# Designing a nanobody against a lipocalin-like protein

The target is a lipocalin-like domain-containing protein from Zhouia amylolytica, and the sequence used here may be just one domain of it.

Target sequence: MKLYKIMILLLTMSTMIGCENDDSDDTISGTYQGTFTVTDPEGQTFTEDVTVIFSGNQYSSSLRGSGSYIQKSKTMIFSDKNIWTAEFDWGLILNGVYAYEFGKNSLRLTKGNGEQFPTYQYDLVKSE

The site spans strands and neighbouring loops, mixing hydrophobic side chains with charged ones. The binder is a 120-residue nanobody, numbered sequentially along its chain and not by an antibody scheme.

Starting design: QVQLQESGGGLVQAGGSLRLSCAASGSDFRILITGWYRQAPGKQRELLASIGLFDRTSYADSVKDRFTISRDNAKNTVYLQINSLKPEDTAVYYCNSLIVEKGRPAEDYWGQGTQVTVSS

Predicted starting complex, target first:
């Protein structure tokens, strides 16, 4: 039983709990609705309505993209599981690494900085 | 309901040109990207050209010096100009558009295809 105490202490000291969903304000679940905006380096914009559903470690977008995601402290990583047969602007698919800003009922996802490539941004509000 | 219709195919001699059209019809829709594809008998469908947001275009290496994609937003029509045609270009040509309709998820729409036949 002393080995369990030492192993428990080592596990608790290396705790991954604080790196996962350690705060209820950081937990993303449910249906989020809002806008998807593409801004090119010249400042032209395209905006469309979007719904993104989060359930466990899974996500689904009404525009394109569905699969699993990983939430880190400042980024979310979306892994789209679909096979696409066309070479499109891949930024239109919710896939890859996004910076996020998570509020009480809001979520902003941003990819790109608008310098050489467009910025792809989701501005979402949790709905029921 | 949105529909895509290709036109402009036909029989042409080698070295000739055709202009293919992909017309979208319906109400309350927006086109995000349109791609032109072709498929010859016994071969896989291949992407030739696409036009997306802000008129950004992309071309397969095999056709980029002969084919030009463009669009007329007033007519909801995407064009593929195909020049210097060779017998190897003989195929059914298809358009695909990623379309957003009010109240629905974005969805890919395919036209029925238009035959291009290049005689030597």
């Amino acid at each position: 039983m002393k080995l369990y105490k030492i192993m428990i202490l080592l596990l608790t000291m290396s705790t991954m709990i604080g790196c996962e969903n350690d705060d209820s304000d950081d937990t993303i679940s449910g249906t989020y609705q809002g806008t998807f905006t593409v801004t090119d380096p010249e400042g032209q914009t395209f905006t469309e309505d979007v719904t993104v559903i989060f359930s466990g470690n899974q996500y689904s977008s009404s525009l394109r993209g569905s699969g699993s995601y990983i939430q880190k402290s400042k980024t979310m990583i979306f892994s789209d599981k679909n096979i696409w047969t066309a070479e499109f602007d891949w930024g239109l698919i919710l896939n890859g690494v996004y910076a996020y800003e998570f509020g009480k009922n809001s979520l902003r996802l941003t990819k790109g900085n608008g310098e050489q490539f467009p910025t792809y941004q989701y501005d979402l509000v949790k709905s029921e | 309901q949105v529909q895509l219709q290709e036109s402009g195919g036909g029989l042409v001699q080698a070295g000739g040109s055709l202009r293919l059209s992909c017309a979208a019809s319906g109400s309350d829709f927006r086109i995000l990207i349109t791609g032109w594809y072709r498929q010859a008998p016994g071969k896989q469908r291949e992407l030739l050209a696409s036009i997306g947001l802000f008129d950004r275009t992309s071309y397969a290496d095999s056709v980029k010096d002969r084919f030009t994609i463009s669009r007329d937003n007033a007519k909801n029509t995407v064009y593929l100009q195909i020049n210097s045609l060779k017998p190897e270009d003989t195929a059914v040509y298809y358009c695909n558009s990623l379309i957003v309709e009010k109240g629905r998820p974005a969805e890919d729409y395919w036209g029925q295809g238009t035959q291009v036949t290049v005689s030597s």

All structures and effects on binding here are a model's predictions, presumably reasonable but never measured.

At the start, the binder's CDR1 lies against target Phe46, Glu48, Phe88 and Leu92. CDR2 covers the target's Val38 and the stretch from Asp40 to Phe46, while CDR3 runs along target Ser62, Leu63 and Arg64. Each variant is made from, and compared with, the current lead, which is initially the starting design.

## 1. R30Y, N96D and P105E

With R30Y in CDR1 and N96D and P105E in CDR3, predicted affinity falls, and the swaps are dropped. The model cannot place this variant reliably. Binder Arg30 had formed a salt bridge with target Glu48, which tyrosine cannot do. The other swaps add negative charge near a rather acidic site, so any of the three could be responsible.

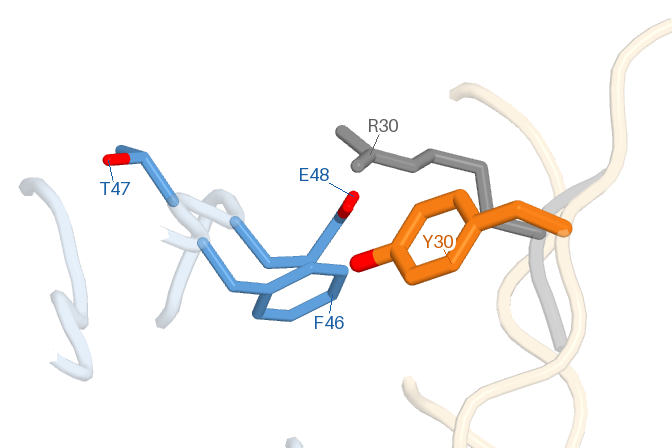
R30Y is laid onto the earlier pose beside target Phe46, Thr47 and Glu48, with the old side chain gray, the new one orange and target residues blue. Dashes in these pictures mark polar contacts in a single prediction; the description keeps to bonds found in a majority of the models.

## 2. L32Y, I33Y and R56Y

Placing tyrosines at 32 and 33 in CDR1 and 56 in CDR2 leaves predicted affinity about level, so the lead stays. Binder Tyr32 keeps the contact with target Phe46 and hydrogen-bonds to Glu48, while Tyr33 keeps target Phe88 but loses Leu92. Tyr56 trades target Pro118 for a hydrogen bond to Asp40. The pose shifts and binder Arg30 loses its salt bridge, so gains and losses may cancel.

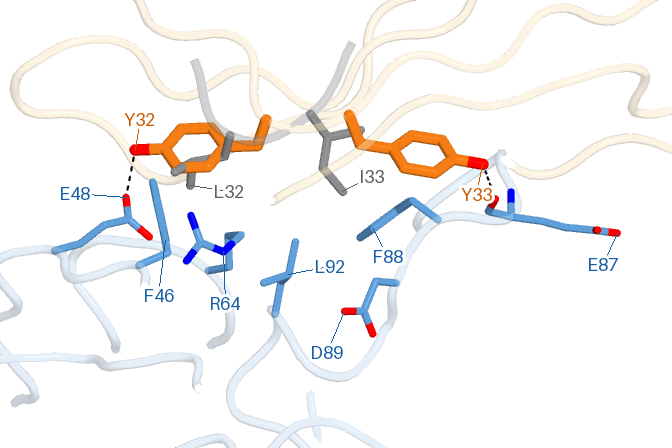
I33Y and L32Y are shown with target Phe46, Glu48, Phe88 and Leu92.

## 3. P105I

The CDR3 swap P105I ranks about the same as the current lead and is not kept. Proline rested against target Ser62, whereas isoleucine only grazes Leu63. As the binder shifts, its Ala106 loses a backbone hydrogen bond to Ser62, but new contacts form with target Trp84, Ala86 and Glu87.

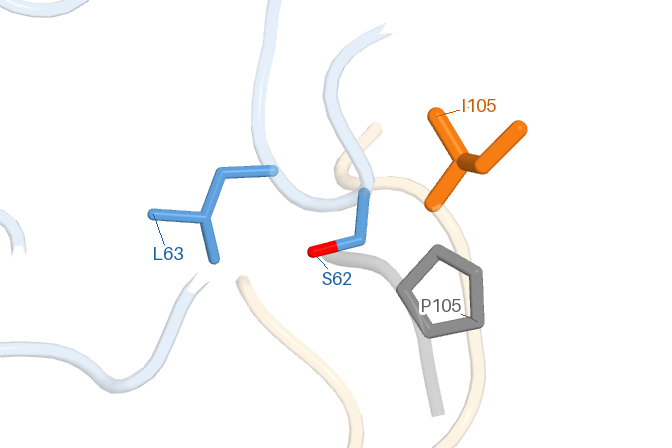
P105I is shown with target Ser62 and Leu63.

## 4. E107D

Predicted affinity rises with E107D in CDR3, and this variant becomes the current lead. Binder Glu107 had no lasting contact, but Asp107 forms a salt bridge with target Arg64. The charge is the same and the side chain is one methylene shorter, which suggests that aspartate holds its carboxylate in a better position.

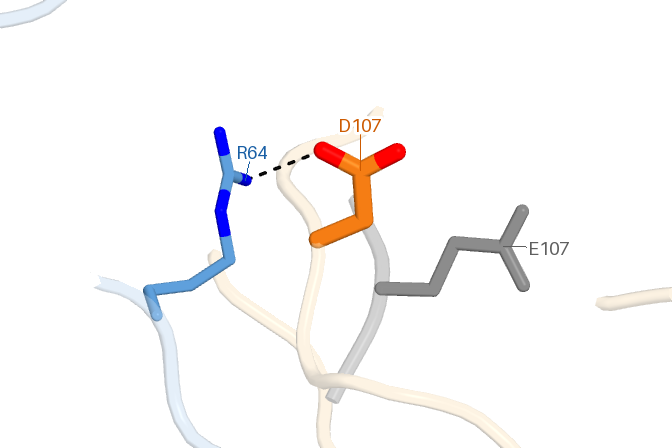
E107D is shown with target Arg64.

## 5. R56Q and R104L

Combining R56Q in CDR2 with R104L in CDR3 brings a large predicted loss, and neither is kept. No dependable pose emerges. Binder Arg56 had only brushed target Pro118, and Arg104 had no stable partner, so the contacts do not explain the result. Losing two positive charges near an acidic surface may matter.

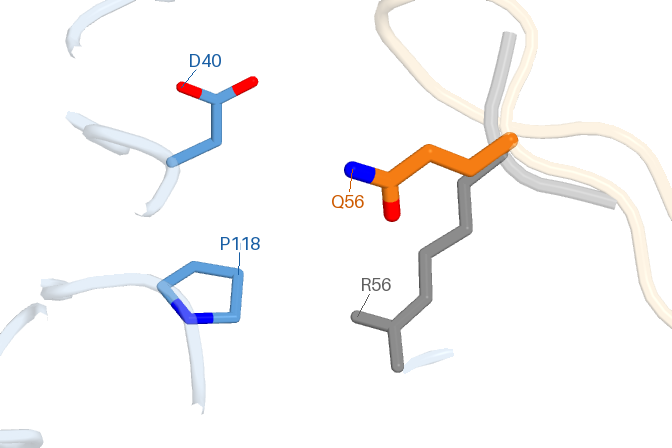
R56Q is laid onto the earlier pose near target Asp40 and Pro118.

## 6. R30K and P105I

R30K in CDR1 together with P105I in CDR3 gives a predicted gain, and both pass into the current lead. Binder Lys30 keeps the contact with target Phe46 and the salt bridge to Glu48, though not the hydrogen bond to the Thr47 backbone. Ile105 lies against target Ser62 and Arg64, and framework Trp110 gains contacts with target Thr85 and Ala86. Binder Ala106 loses its backbone hydrogen bond and Asp108 its salt bridge to Arg64.

P105I alone was neutral, but that was before Asp107 was present, so the gain cannot be assigned to lysine alone.

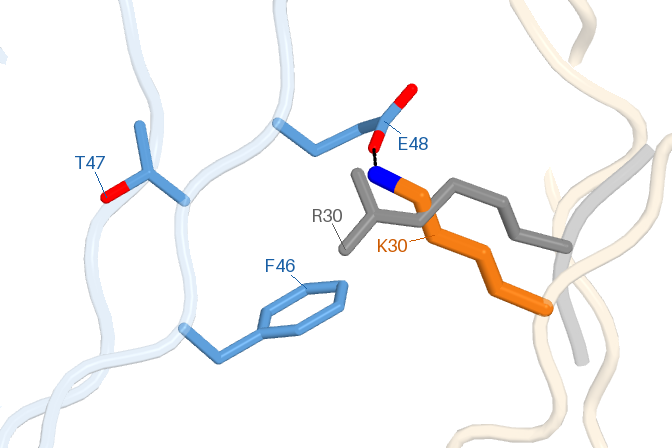
R30K is shown with target Phe46, Thr47 and Glu48.

## 7. L98V, V100R and I105S

Three CDR3 swaps, L98V, V100R and I105S, rank worse, and the lead is unchanged. Binder Arg100 gains a salt bridge to target Glu48 and a hydrogen bond to the Asp49 backbone, while Ser105 keeps only target Ser62. Leu98, which in the lead lies against target Phe88 and Leu92, gives way to a smaller valine that meets Arg64 instead. The pose shifts, and binder Leu32 and Ile33 also lose Leu92. The new polar bonds apparently do not repay the lost hydrophobic packing.

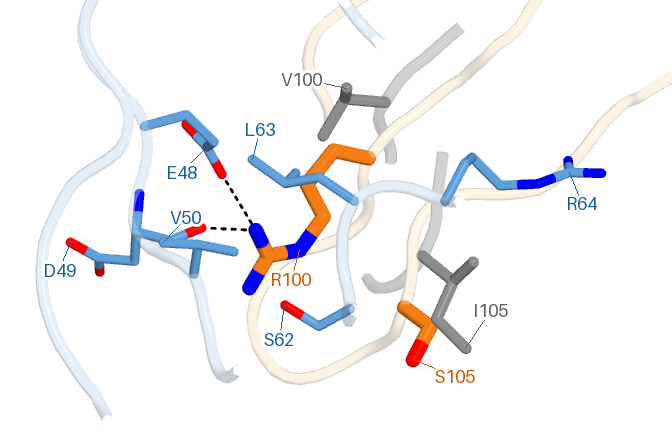
V100R and I105S are shown with target Glu48, Asp49, Ser62 and Arg64.

## 8. K30R, L98F and A106M

Predicted affinity is lower with K30R in CDR1 and L98F and A106M in CDR3, so these are set aside. Binder Arg30 retains the bridge to target Glu48 but not the contact with Phe46. Phe98 meets target Trp84 and Phe88 but misses Leu92. Met106 gives up alanine's contact with target Leu63 and hardly reaches Arg64. Larger side chains evidently need not pack better.

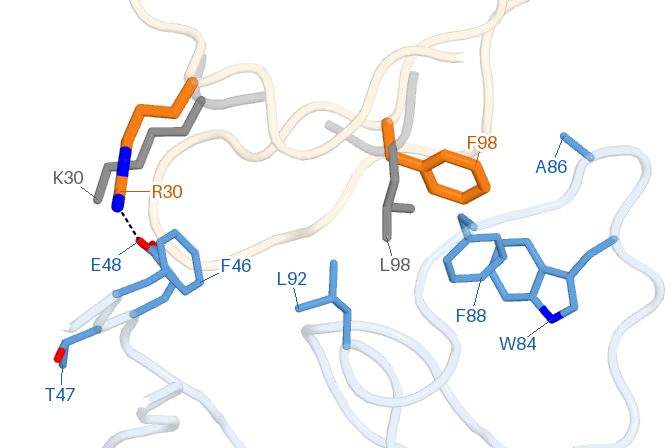
L98F and K30R are shown with target Phe46, Glu48, Trp84, Phe88 and Leu92.

## 9. D108T

With D108T in CDR3, predicted affinity falls sharply, and aspartate stays. The model finds no convincing arrangement for the complex. In the lead, binder Asp108 rests against target Trp84, and in the starting design it paired with Arg64. Its charge or its effect on loop shape may matter, since the one packing contact hardly explains such a loss.

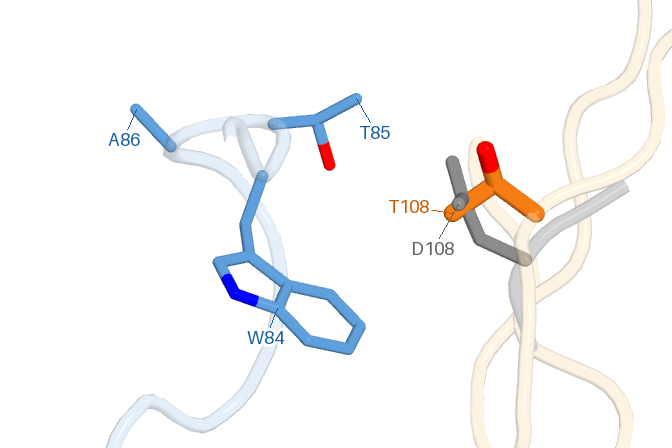
D108T is shown with target Trp84, Thr85 and Ala86.

## 10. I33L and D107E

The pair I33L in CDR1 and D107E in CDR3 produces a predicted loss and is discarded. The pose moves, and binder Leu33 keeps target Phe88 but loses Leu92. Glu107 makes only glancing contact with target Arg64, without the salt bridge. This agrees with variant 4, although the swap at 33 may contribute.

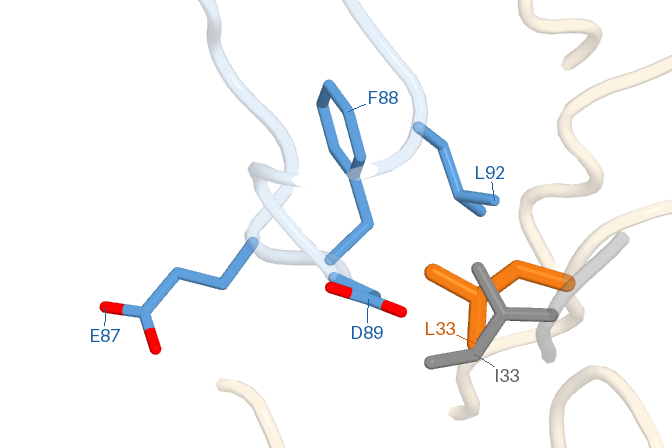
I33L is shown with target Glu87, Phe88, Asp89 and Leu92.

## 11. L98F

On its own, the CDR3 swap L98F ranks far worse and is not adopted. Binder Leu98 had fitted against target Phe88 and Leu92, but with phenylalanine the pose becomes uncertain. The ring may fit poorly with nothing to compensate. Still, Phe98 did have a pose in variant 8, so its effect seems to depend on the accompanying swaps.

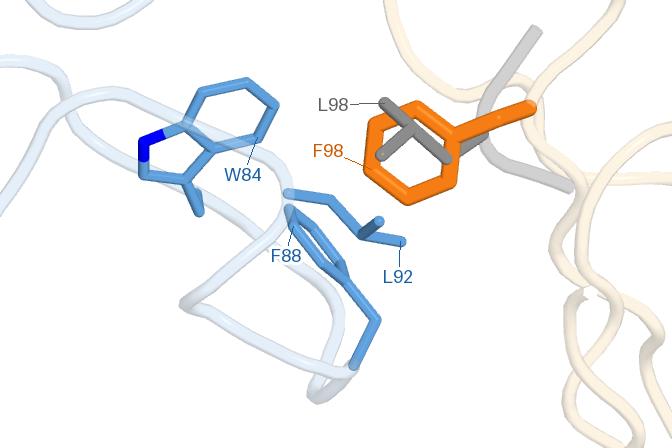
L98F is laid onto the earlier pose beside target Trp84, Phe88 and Leu92.

## 12. L53M and R56Q

Predicted affinity decreases greatly with L53M and R56Q, both in CDR2, and the lead stands. Binder Leu53 had nestled against target Val38 and Phe46, and Arg56 against Pro118. The variant has no trustworthy pose to compare. R56Q has now appeared in two large predicted losses, but never alone, and variant 2 tolerated tyrosine there, so a need for arginine is unproven.

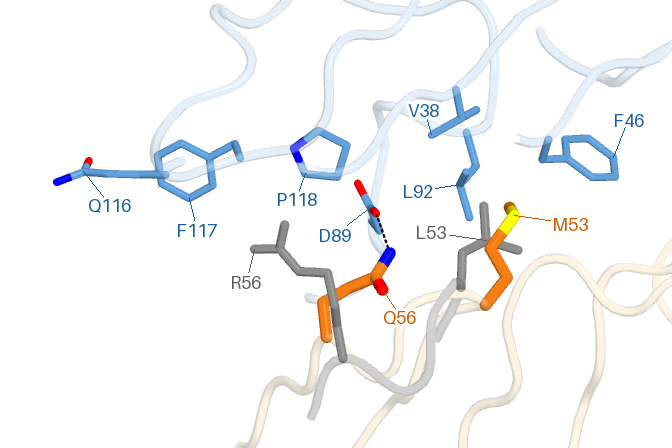
L53M and R56Q are shown with target Val38, Phe46, Leu92 and Pro118.

## 13. L32P, L98M and D107L

L32P in CDR1, with L98M and D107L in CDR3, gives a large predicted loss, and none is retained. Binder Pro32 still meets target Phe46 and Leu92, and Met98 adds Arg64 and Trp84 to leucine's partners. However, Leu107 cannot form a salt bridge with target Arg64, and in the shifted pose binder Lys30 loses its bridge to Glu48. Losing both charge pairs plausibly outweighs the broader packing.

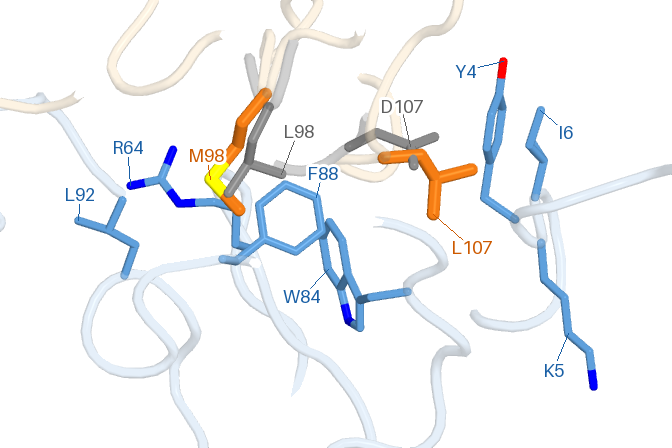
L98M and D107L are shown with target Arg64, Trp84, Phe88 and Leu92, with the old binder laid onto the new pose.

## 14. L98I, G103T and D107W

The CDR3 swaps L98I, G103T and D107W lower predicted affinity, so the lead remains. Binder Ile98 keeps target Phe88 but not Leu92, and position 103 stays out of regular contact. Trp107 merely skims target Arg64. Tryptophan can stack against arginine, but here it appears to be no substitute for the salt bridge.

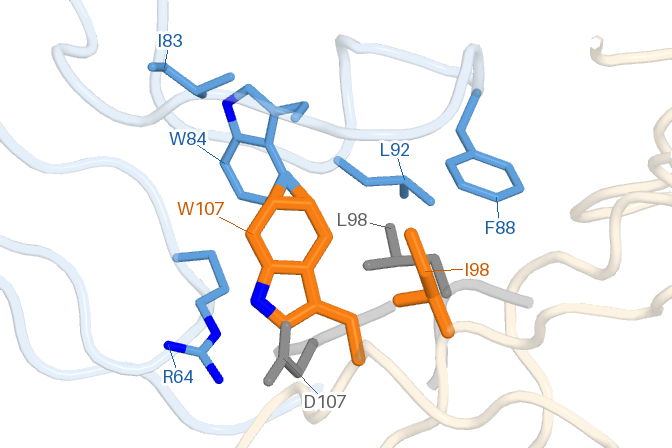
L98I and D107W are shown with target Arg64, Trp84, Phe88 and Leu92.

## 15. R104N and A106Q

A variant carrying R104N and A106Q in CDR3 ranks worse and goes no further. Binder position 104 lightly touches target Ser62 and Leu63 either way. Gln106 loses alanine's contact with Leu63, and binder Lys30 and Ile33 lose target Phe46 and Leu92, respectively. Together with variant 8, this suggests that 106 suits a small residue, though neither variant isolates it.

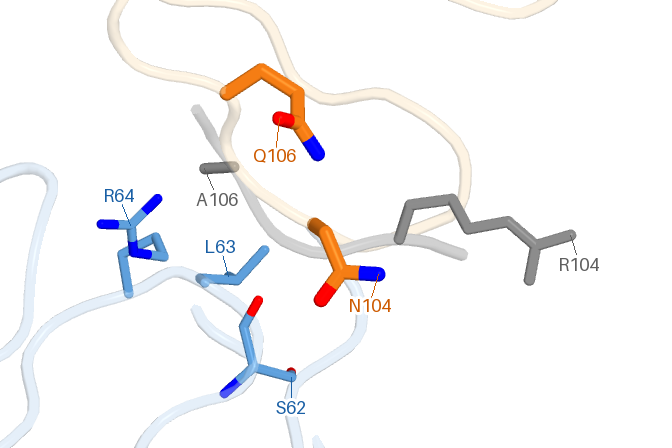
R104N and A106Q are shown with target Ser62, Leu63 and Arg64.

## 16. D28S, I33Q and L98Y

With D28S and I33Q in CDR1 and L98Y in CDR3, predicted affinity increases greatly, and this becomes the current lead. Binder Tyr98 preserves the packing against target Phe88 and Leu92 and adds a hydrogen bond to the Leu63 backbone. Gln33 gives up Leu92 but keeps Phe88 and hydrogen-bonds to the backbone of target Asp89. Binder Ala106 recovers its backbone bond to target Ser62, while Lys30 leaves Phe46. Position 28 has no steady contact before or after, though the swap removes a negative charge.

Tyrosine's hydroxyl may anchor the ring in a way phenylalanine cannot. The three swaps arrive together, however, so none can claim the gain.

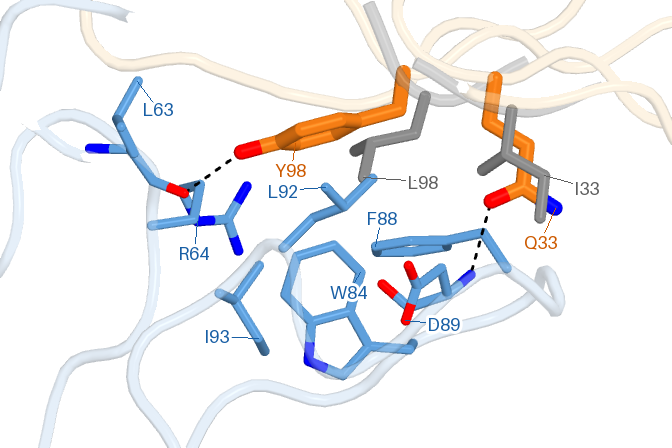
L98Y and I33Q are shown with target Leu63, Phe88, Asp89 and Leu92.

## 17. F54L

For F54L in CDR2, predicted affinity is much lower, and phenylalanine is retained. The model no longer settles on a pose. Binder Phe54 had spread across target Val38, Asp40, Gln44, Thr45 and Phe46. Leucine is also hydrophobic, but it probably lacks the broad, flat face needed to cover this surface.

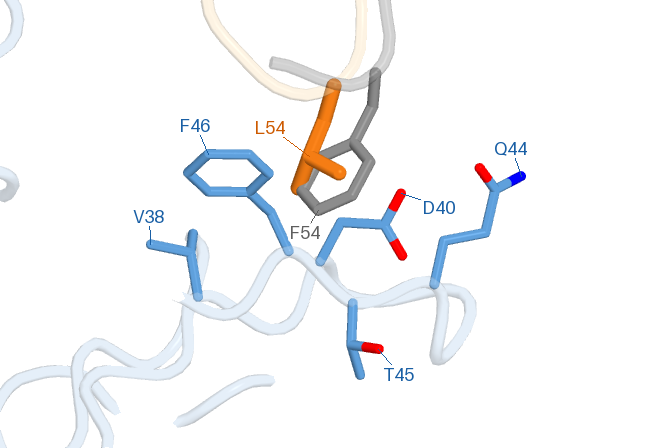
F54L is shown with target Val38, Asp40, Gln44, Thr45 and Phe46.

## What this target wants

The best design is variant 16, which carries D28S, R30K, I33Q, L98Y, P105I and E107D. It ranks far better than the start, and its interface is predicted with confidence.

Final design: QVQLQESGGGLVQAGGSLRLSCAASGSSFKILQTGWYRQAPGKQRELLASIGLFDRTSYADSVKDRFTISRDNAKNTVYLQINSLKPEDTAVYYCNSYIVEKGRIADDYWGQGTQVTVSS

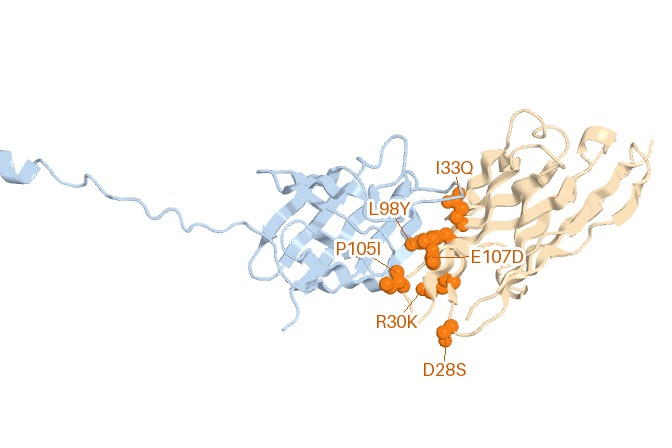
The whole final complex is shown with the target pale blue, the binder pale orange and the side chains that differ from the start as orange spheres.

The predictions favor covering two hydrophobic patches on the target. Around Val38 and Phe46, the binder uses an aromatic ring at 54, supported by leucines at 32 and 53. At Phe88 and Leu92, it uses Tyr98 and Gln33, which combine packing with hydrogen bonds to the target's backbone, though their separate contributions are unknown.

The predictions also favor a positive residue at binder position 30 facing target Glu48, and aspartate specifically at 107 facing Arg64. Binder Val100, Ile105 and a small Ala106 line the target's Ser62 to Arg64 loop. Binder Asp108 lies against target Trp84, and framework Tyr37 and Trp110 hold the stretch from Thr85 to Glu87.

The clearest swaps to avoid are F54L, D108T and L98F, each a large predicted loss on its own. Combined swaps also caution against replacing Asp107, enlarging Ala106, putting glutamine at 56, or losing contact between binder position 98 and target Leu92.